Biochemist: The target is NAD(+) diphosphatase from Gammaproteobacteria: MNVTTRKLPPCIIVAIRRDDAILLAQHTRHRNGVHTVLAGFVEVGETLEQAVAREVMEESGIRVKNPRYVTSQPWPFPQSLMTAFMADYADGEIVVDKKELLTADWYRYDDLPLLPPPGTVARRLIEDTVAMCRAEFE

The binder, a nanobody numbered sequentially along its chain, starts as: QVQLVETGGGLVQAGGSLRLSCATSGFTSKMSARGWYRQAPGKERELVASILYGGGTEYADSVKGRFTISRDNAKNTISLEMNSLKPDDTAVYYCNIKDLVLPEDINWGQGTQVTVSS

Modelled complex:
Amino acid sequence: MNVTTRKLPPCIIVAIRRDDAILLAQHTRHRNGVHTVLAGFVEVGETLEQAVAREVMEESGIRVKNPRYVTSQPWPFPQSLMTAFMADYADGEIVVDKKELLTADWYRYDDLPLLPPPGTVARRLIEDTVAMCRAEFE
Amino acid sequence: QVQLVETGGGLVQAGGSLRLSCATSGFTSKMSARGWYRQAPGKERELVASILYGGGTEYADSVKGRFTISRDNAKNTISLEMNSLKPDDTAVYYCNIKDLVLPEDINWGQGTQVTVSS
């Protein structure tokens, strides 16, 4: 029996909330000022939640807690599976990995920079986080 | 700004080989995919091969076993080794970078012509 292998490398994308703010970053490749959430590929031997914690620490120096699955998005070219999470700030100060990010900072839910286009998973995560902030702080 | 420059196209007889190269100026990002696409006259642009930062690859069925995509992260280039070329492989070949987080953020090269004579 021949087994056809299809590669579907998993990746994570995660919105991180601290009180009334969300962690947003400007990636080095995005020249138009767009700020988005953090993302990265899952490494061998990791759970998705472990990949969330590792990527956030590597890129931003932040520890998170309570990772929660939100949705997933398969991509056809190249084939990958983007798994979307929300998480809460636990501790640490932002230390930006300059190989990936130009900037990273906490933005209040009601004073956000330029965001990803509507319809992206990144935008959905940001909007969901904003909705949680409004429910709690308004 | 990200700029992409393709080289290595040309005229080759069926059964021959070519190697395309794509130099990228700017930056490295692990949440992007790089690839080769081709467009023959009167046809839609189609994926030929793609490669992730970590090395995962994908190929169109029509080129599997004949074409190999590779990347050199230090030189910020990708390559397409094309063997056993057929007249049906005749097209303009484009390299690109596609952002996995912002999927409409796509950068294209200007293209290089590959012509396979029978």

Structural biologist: Every structure and change in binding here is a prediction, not a measurement.

Biochemist: With p.Asp99Glu/p.Asp105Asn in CDR3, does the binder become less sticky toward the target?

Structural biologist: Yes, it is predicted to be less sticky, so the start remains the working design. Binder Asp99 forms a salt bridge with target Arg29 and a hydrogen bond with target His30, while binder Asp105 only grazes them. The variant cannot be placed reliably. Glutamate keeps the charge, so its extra length may be the trouble, though either edit could be responsible.

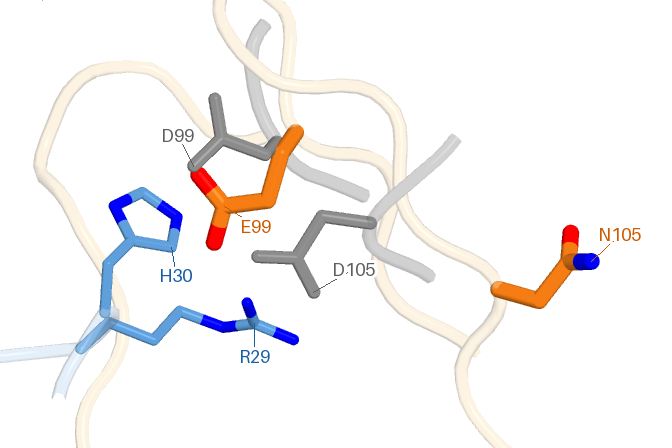
The p.Asp99Glu/p.Asp105Asn edits, with old side chains gray, new ones orange, and target Arg29 and His30 blue. Only one of the repeated predictions is pictured each time, with dashes for its possible hydrogen bonds; a bond that most other predictions lack is treated as absent in the text.

Biochemist: Is p.Ser32Leu/p.Tyr53Arg worse at binding than the working design?

Structural biologist: Yes, it is predicted to be worse. Binder Ser32 in CDR1 only brushes target Arg29, and Tyr53 in CDR2 has no stable partner. With no trustworthy model of the variant complex, the contacts don't explain the loss.

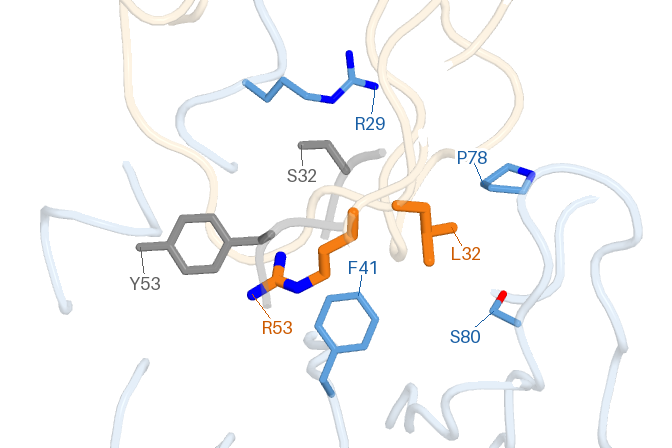
The p.Ser32Leu/p.Tyr53Arg edits with target Arg29, Phe41 and Pro78.

Biochemist: Would p.Thr28Ile/p.Lys98Leu help or hurt the interaction?

Structural biologist: It is expected to hurt. Thr28 in CDR1 lightly touches target Thr28, Lys99 and Glu100, and Lys98 in CDR3 skims target Arg29 and Phe77. Greasy replacements may suit these largely polar surroundings poorly, but the variant's placement is uncertain.

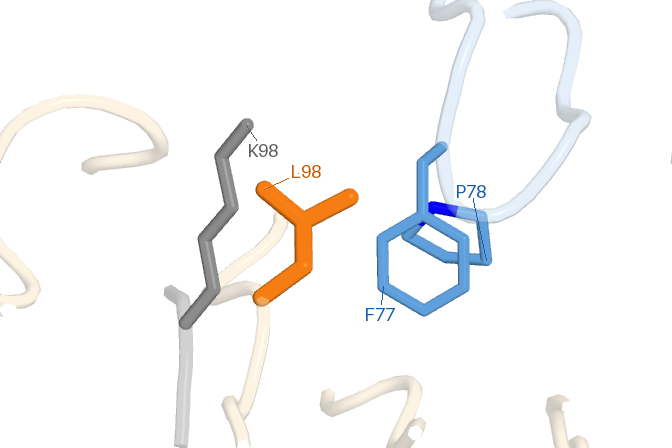
The p.Lys98Leu edit with target Phe77 and Pro78.

Biochemist: Up, down or flat: how does p.Asp99Thr/p.Leu102Phe affect binding?

Structural biologist: Predicted binding goes far down, leaving no dependable pose. Threonine lacks the charge that pairs binder Asp99 with target Arg29. Leu102, also in CDR3, rests against target His30, Val34 and Pro116, where a rigid aromatic ring may not fit.

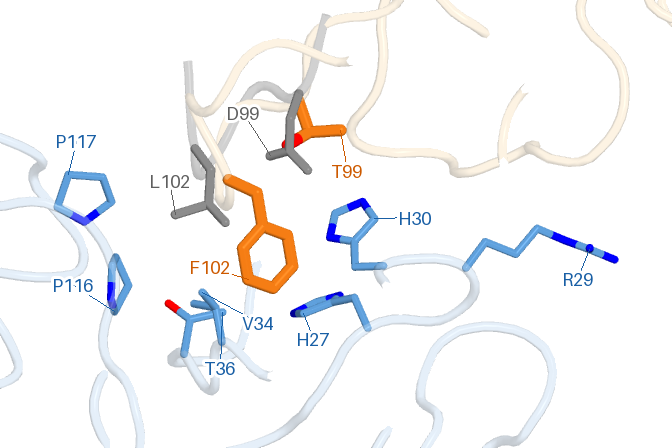
The p.Asp99Thr/p.Leu102Phe edits with target Arg29, His30, Val34 and Pro116.

Biochemist: Does p.Ser50Thr/p.Gly56His in CDR2 make it bind better?

Structural biologist: Yes, modelled binding goes up, and both edits enter the working design. Binder Gly56 has no steady contact, whereas histidine lies against target Lys7 and Pro9. Binder position 50 grazes target Pro78 either way. The added ring plausibly helps by covering more surface, though it isn't tested alone. The gain comes despite binder Lys30 losing its salt bridge to target Glu59.

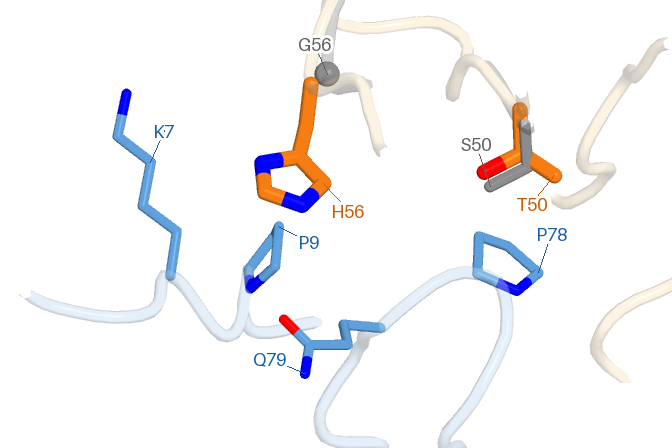
The p.Ser50Thr/p.Gly56His edits with target Lys7, Pro9 and Pro78.

Biochemist: If we make p.Ser29Arg in CDR1, do we lose affinity?

Structural biologist: Yes, predicted affinity falls. The serine hydrogen-bonds to target Arg29, while the arginine reaches target His27 instead. Binder Asp99 also loses its salt bridge to target Arg29, and binder Pro103 leaves target Trp75. A long, positive side chain may unsettle the arrangement around the target's own arginine.

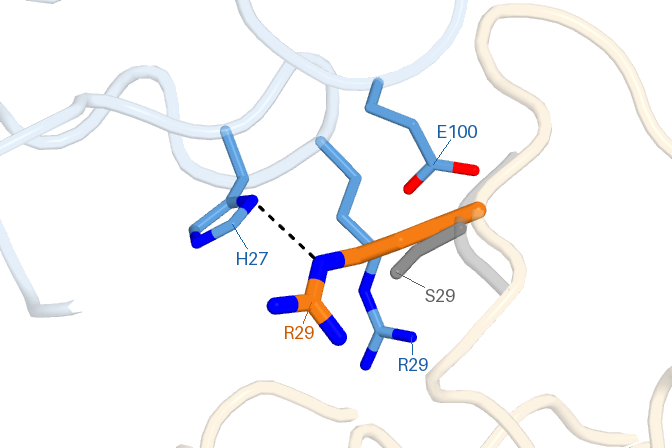
The p.Ser29Arg edit with target His27, Arg29 and Glu100.

Biochemist: Does p.Asp99Leu/p.Pro103Asn make the binder less sticky?

Structural biologist: Yes, less sticky in the prediction. Binder Leu99 sits against target His27 and His30 but cannot make aspartate's salt bridge or hydrogen bond. Binder Asn103 keeps proline's contact with target Trp75. New contacts elsewhere, including binder Thr50 with target Phe77, apparently don't make up for the missing polar bonds.

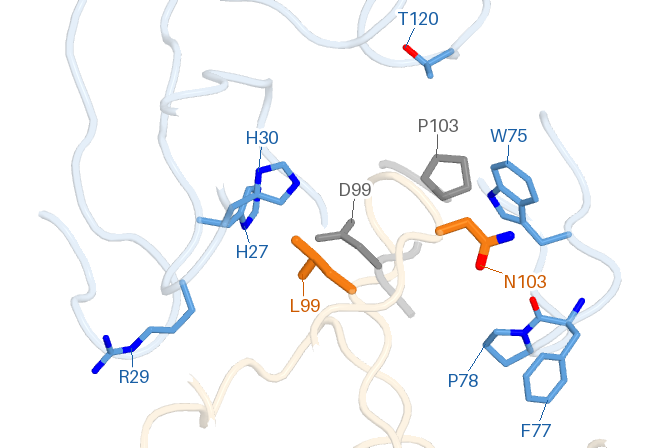
The p.Asp99Leu/p.Pro103Asn edits with target His27, Arg29, His30 and Trp75.

Biochemist: Is p.Pro103Met worse at binding than the working design?

Structural biologist: No, it is predicted to be better, and it is carried forward. This CDR3 position touches target Trp75 before and after. Methionine is longer and more flexible, so it may mould better to the indole ring, though the contacts don't establish why. The improvement survives binder Lys64 approaching the similarly charged target Arg6.

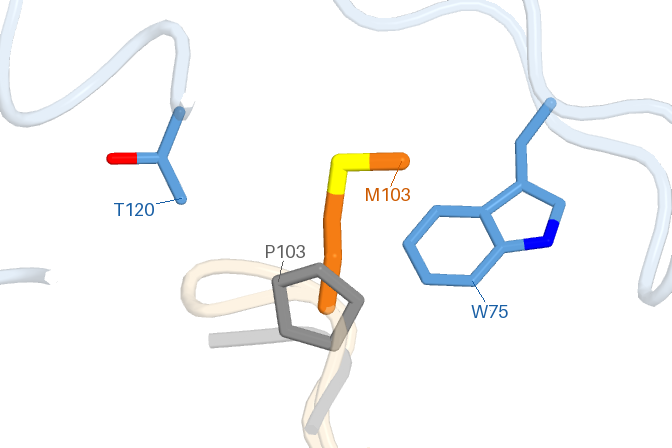
The p.Pro103Met edit with target Trp75 and Thr120.

Biochemist: Would p.Glu58Gln/p.Leu100Arg help or hurt?

Structural biologist: It hurts predicted binding badly, and no convincing complex emerges. Glu58 in CDR2 lies against target Phe77 and Gln79, and Leu100 in CDR3 against target Phe41. Putting a charge on that hydrophobic contact seems the likelier culprit, but the two edits aren't separated.

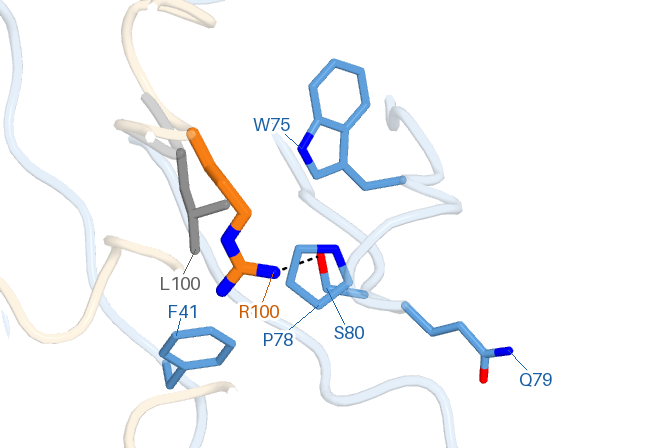
The p.Leu100Arg edit with target Phe41, Trp75 and Pro78.

Biochemist: Is binding up, down or flat with p.Thr28Ser/p.Met31Lys in CDR1?

Structural biologist: Down, as computed. Binder Met31 nestles against target Cys11, Ala39, Gly40 and Phe41. Lysine trades that packing for salt bridges to target Glu55, Glu59 and Glu100 and a hydrogen bond to the Ala39 backbone, while nearing the target's positive Arg29. Binder position 28 loses only a faint contact. The nonpolar fit may be worth more than salt bridges, whose partners must shed water to pair.

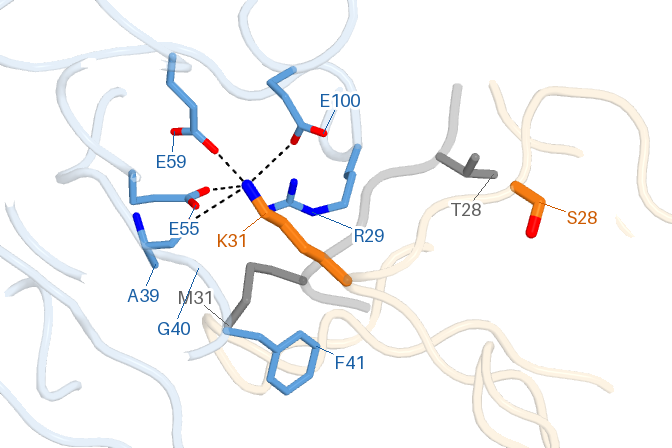
The p.Thr28Ser/p.Met31Lys edits with target Ala39, Phe41, Glu55, Glu59 and Glu100.

Biochemist: Does p.Glu58Lys/p.Tyr59Ile in CDR2 improve binding?

Structural biologist: Yes, predicted binding rises, and both edits are kept. Binder Lys58 still lies along target Phe77 and Gln79 and adds a hydrogen bond to the target's Pro76 backbone, which glutamate cannot donate. Binder Ile59 gives up tyrosine's glancing contact with target Phe77. Elsewhere, binder Phe27 and Ser29 gain contacts with target Glu100, while binder His56 leaves target Lys7. The backbone bond may contribute, but neither edit can take sole credit.

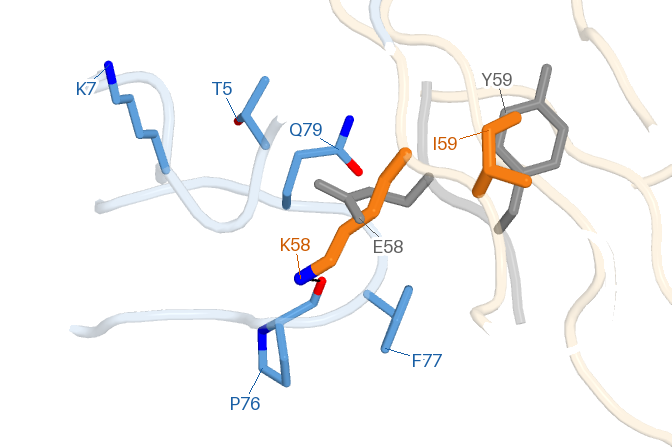
The p.Glu58Lys/p.Tyr59Ile edits with target Pro76, Phe77 and Gln79.

Biochemist: Do we lose affinity with p.Lys30Glu/p.Leu52Phe?

Structural biologist: Yes, expected affinity falls sharply, and the binder has no clear placement. Lys30 in CDR1 forms a salt bridge with target Glu58 and touches target Glu100, so glutamate there would probably be repelled. Leu52 in CDR2 fits against target Pro9, Phe41 and Gln79, where phenylalanine may be too bulky.

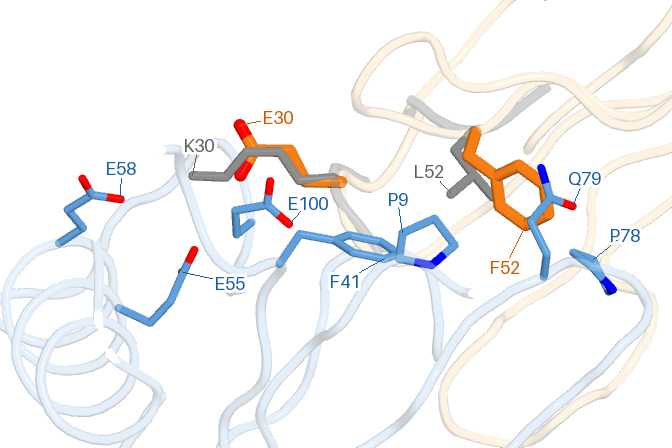
The p.Lys30Glu/p.Leu52Phe variant laid onto the earlier design's pose, with target Pro9, Phe41, Glu58 and Glu100.

Biochemist: Is the binder less sticky with p.Asp99Tyr/p.Leu100Tyr?

Structural biologist: Yes, it is predicted to be far less sticky. Tyrosine cannot replace binder Asp99's salt bridge to target Arg29, and a second large ring may crowd the spot where binder Leu100 meets target Phe41 and Pro78. The variant's own contacts are too uncertain to read.

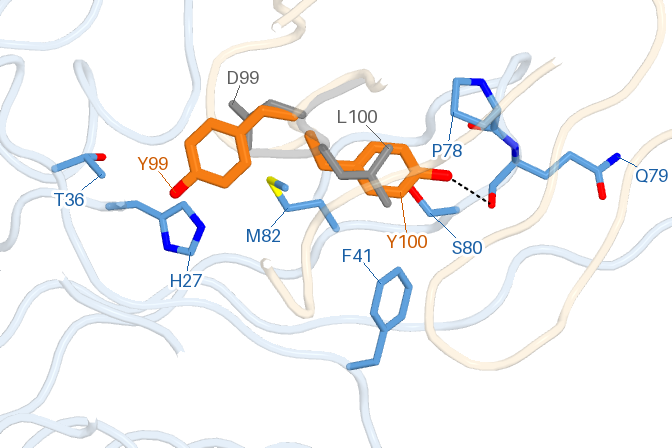
The p.Asp99Tyr/p.Leu100Tyr edits with target His27, Phe41 and Pro78.

Biochemist: Does p.Lys58Tyr bind worse than the working design?

Structural biologist: Yes, modelled binding is worse. Tyrosine still covers target Phe77 and Gln79 but loses the bond to the target's Pro76 backbone, and binder His56 stops resting on Gln79. Since glutamate also lacks that bond, this trial suggests that lysine's flexible donor tip matters.

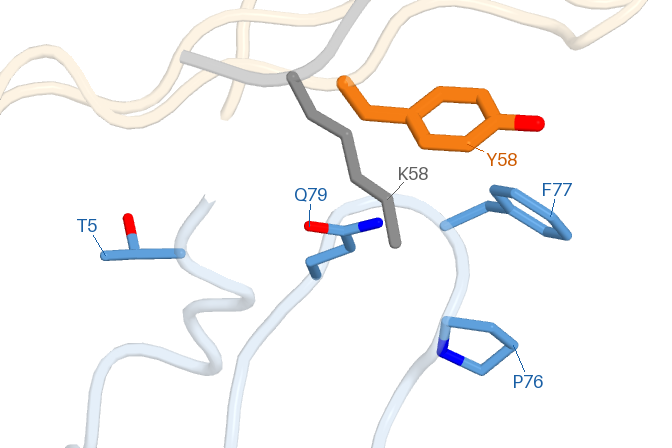
The p.Lys58Tyr edit with target Pro76, Phe77 and Gln79.

Biochemist: Would p.Leu52Ala help or hurt the interaction?

Structural biologist: It is predicted to hurt greatly, so leucine stays. Leucine spans target Pro9, Phe41 and Gln79, whereas alanine touches only target Pro78. Binder Ser29 and Lys30 also lose their hydrogen bonds to target Glu100, and Lys30 its salt bridge to target Glu58. Leucine's bulk probably helps seat the neighbouring loop as well as its own.

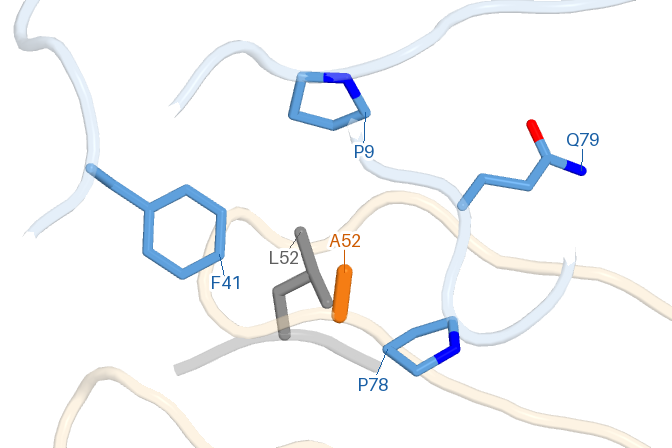
The p.Leu52Ala edit with target Pro9, Phe41, Pro78 and Gln79.

Biochemist: Which design is best overall?

Structural biologist: The one carrying p.Ser50Thr/p.Gly56His/p.Glu58Lys/p.Tyr59Ile/p.Pro103Met. It is predicted to be far better than the start, with moderate confidence in its interface.

Its sequence is: QVQLVETGGGLVQAGGSLRLSCATSGFTSKMSARGWYRQAPGKERELVATILYGGHTKIADSVKGRFTISRDNAKNTISLEMNSLKPDDTAVYYCNIKDLVLMEDINWGQGTQVTVSS

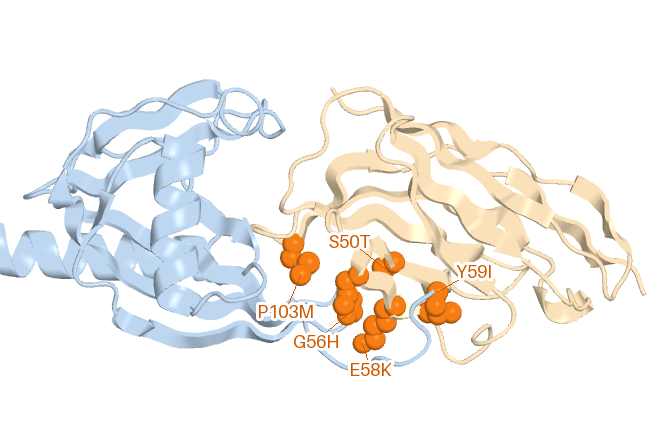
The final complex, with the target pale blue, the binder pale orange and side chains that differ from the start as orange spheres.

Biochemist: What does this target want from a binder?

Structural biologist: The predictions favor nonpolar side chains around target Phe41, supplied by binder Leu52, Met31 and Leu100, with the clearest evidence for Leu52. They also favor binder Met103 against target Trp75 and, less certainly, binder Leu102 against target Pro116 and binder His56 against target Pro9.

Around that core, they favor matched polar partners: binder Asp99 and a small Ser29 at target Arg29, binder Lys30 at target Glu58, and binder Lys58 donating to the target's Pro76 backbone.

They disfavor shrinking binder Leu52 or putting arginine at binder position 29. On the weaker evidence of paired edits, they also disfavor replacing the binder's Asp99, reversing the charge of its Lys30, adding charge to the nonpolar core, or swapping its Leu52, Leu100 or Leu102 for aromatic rings.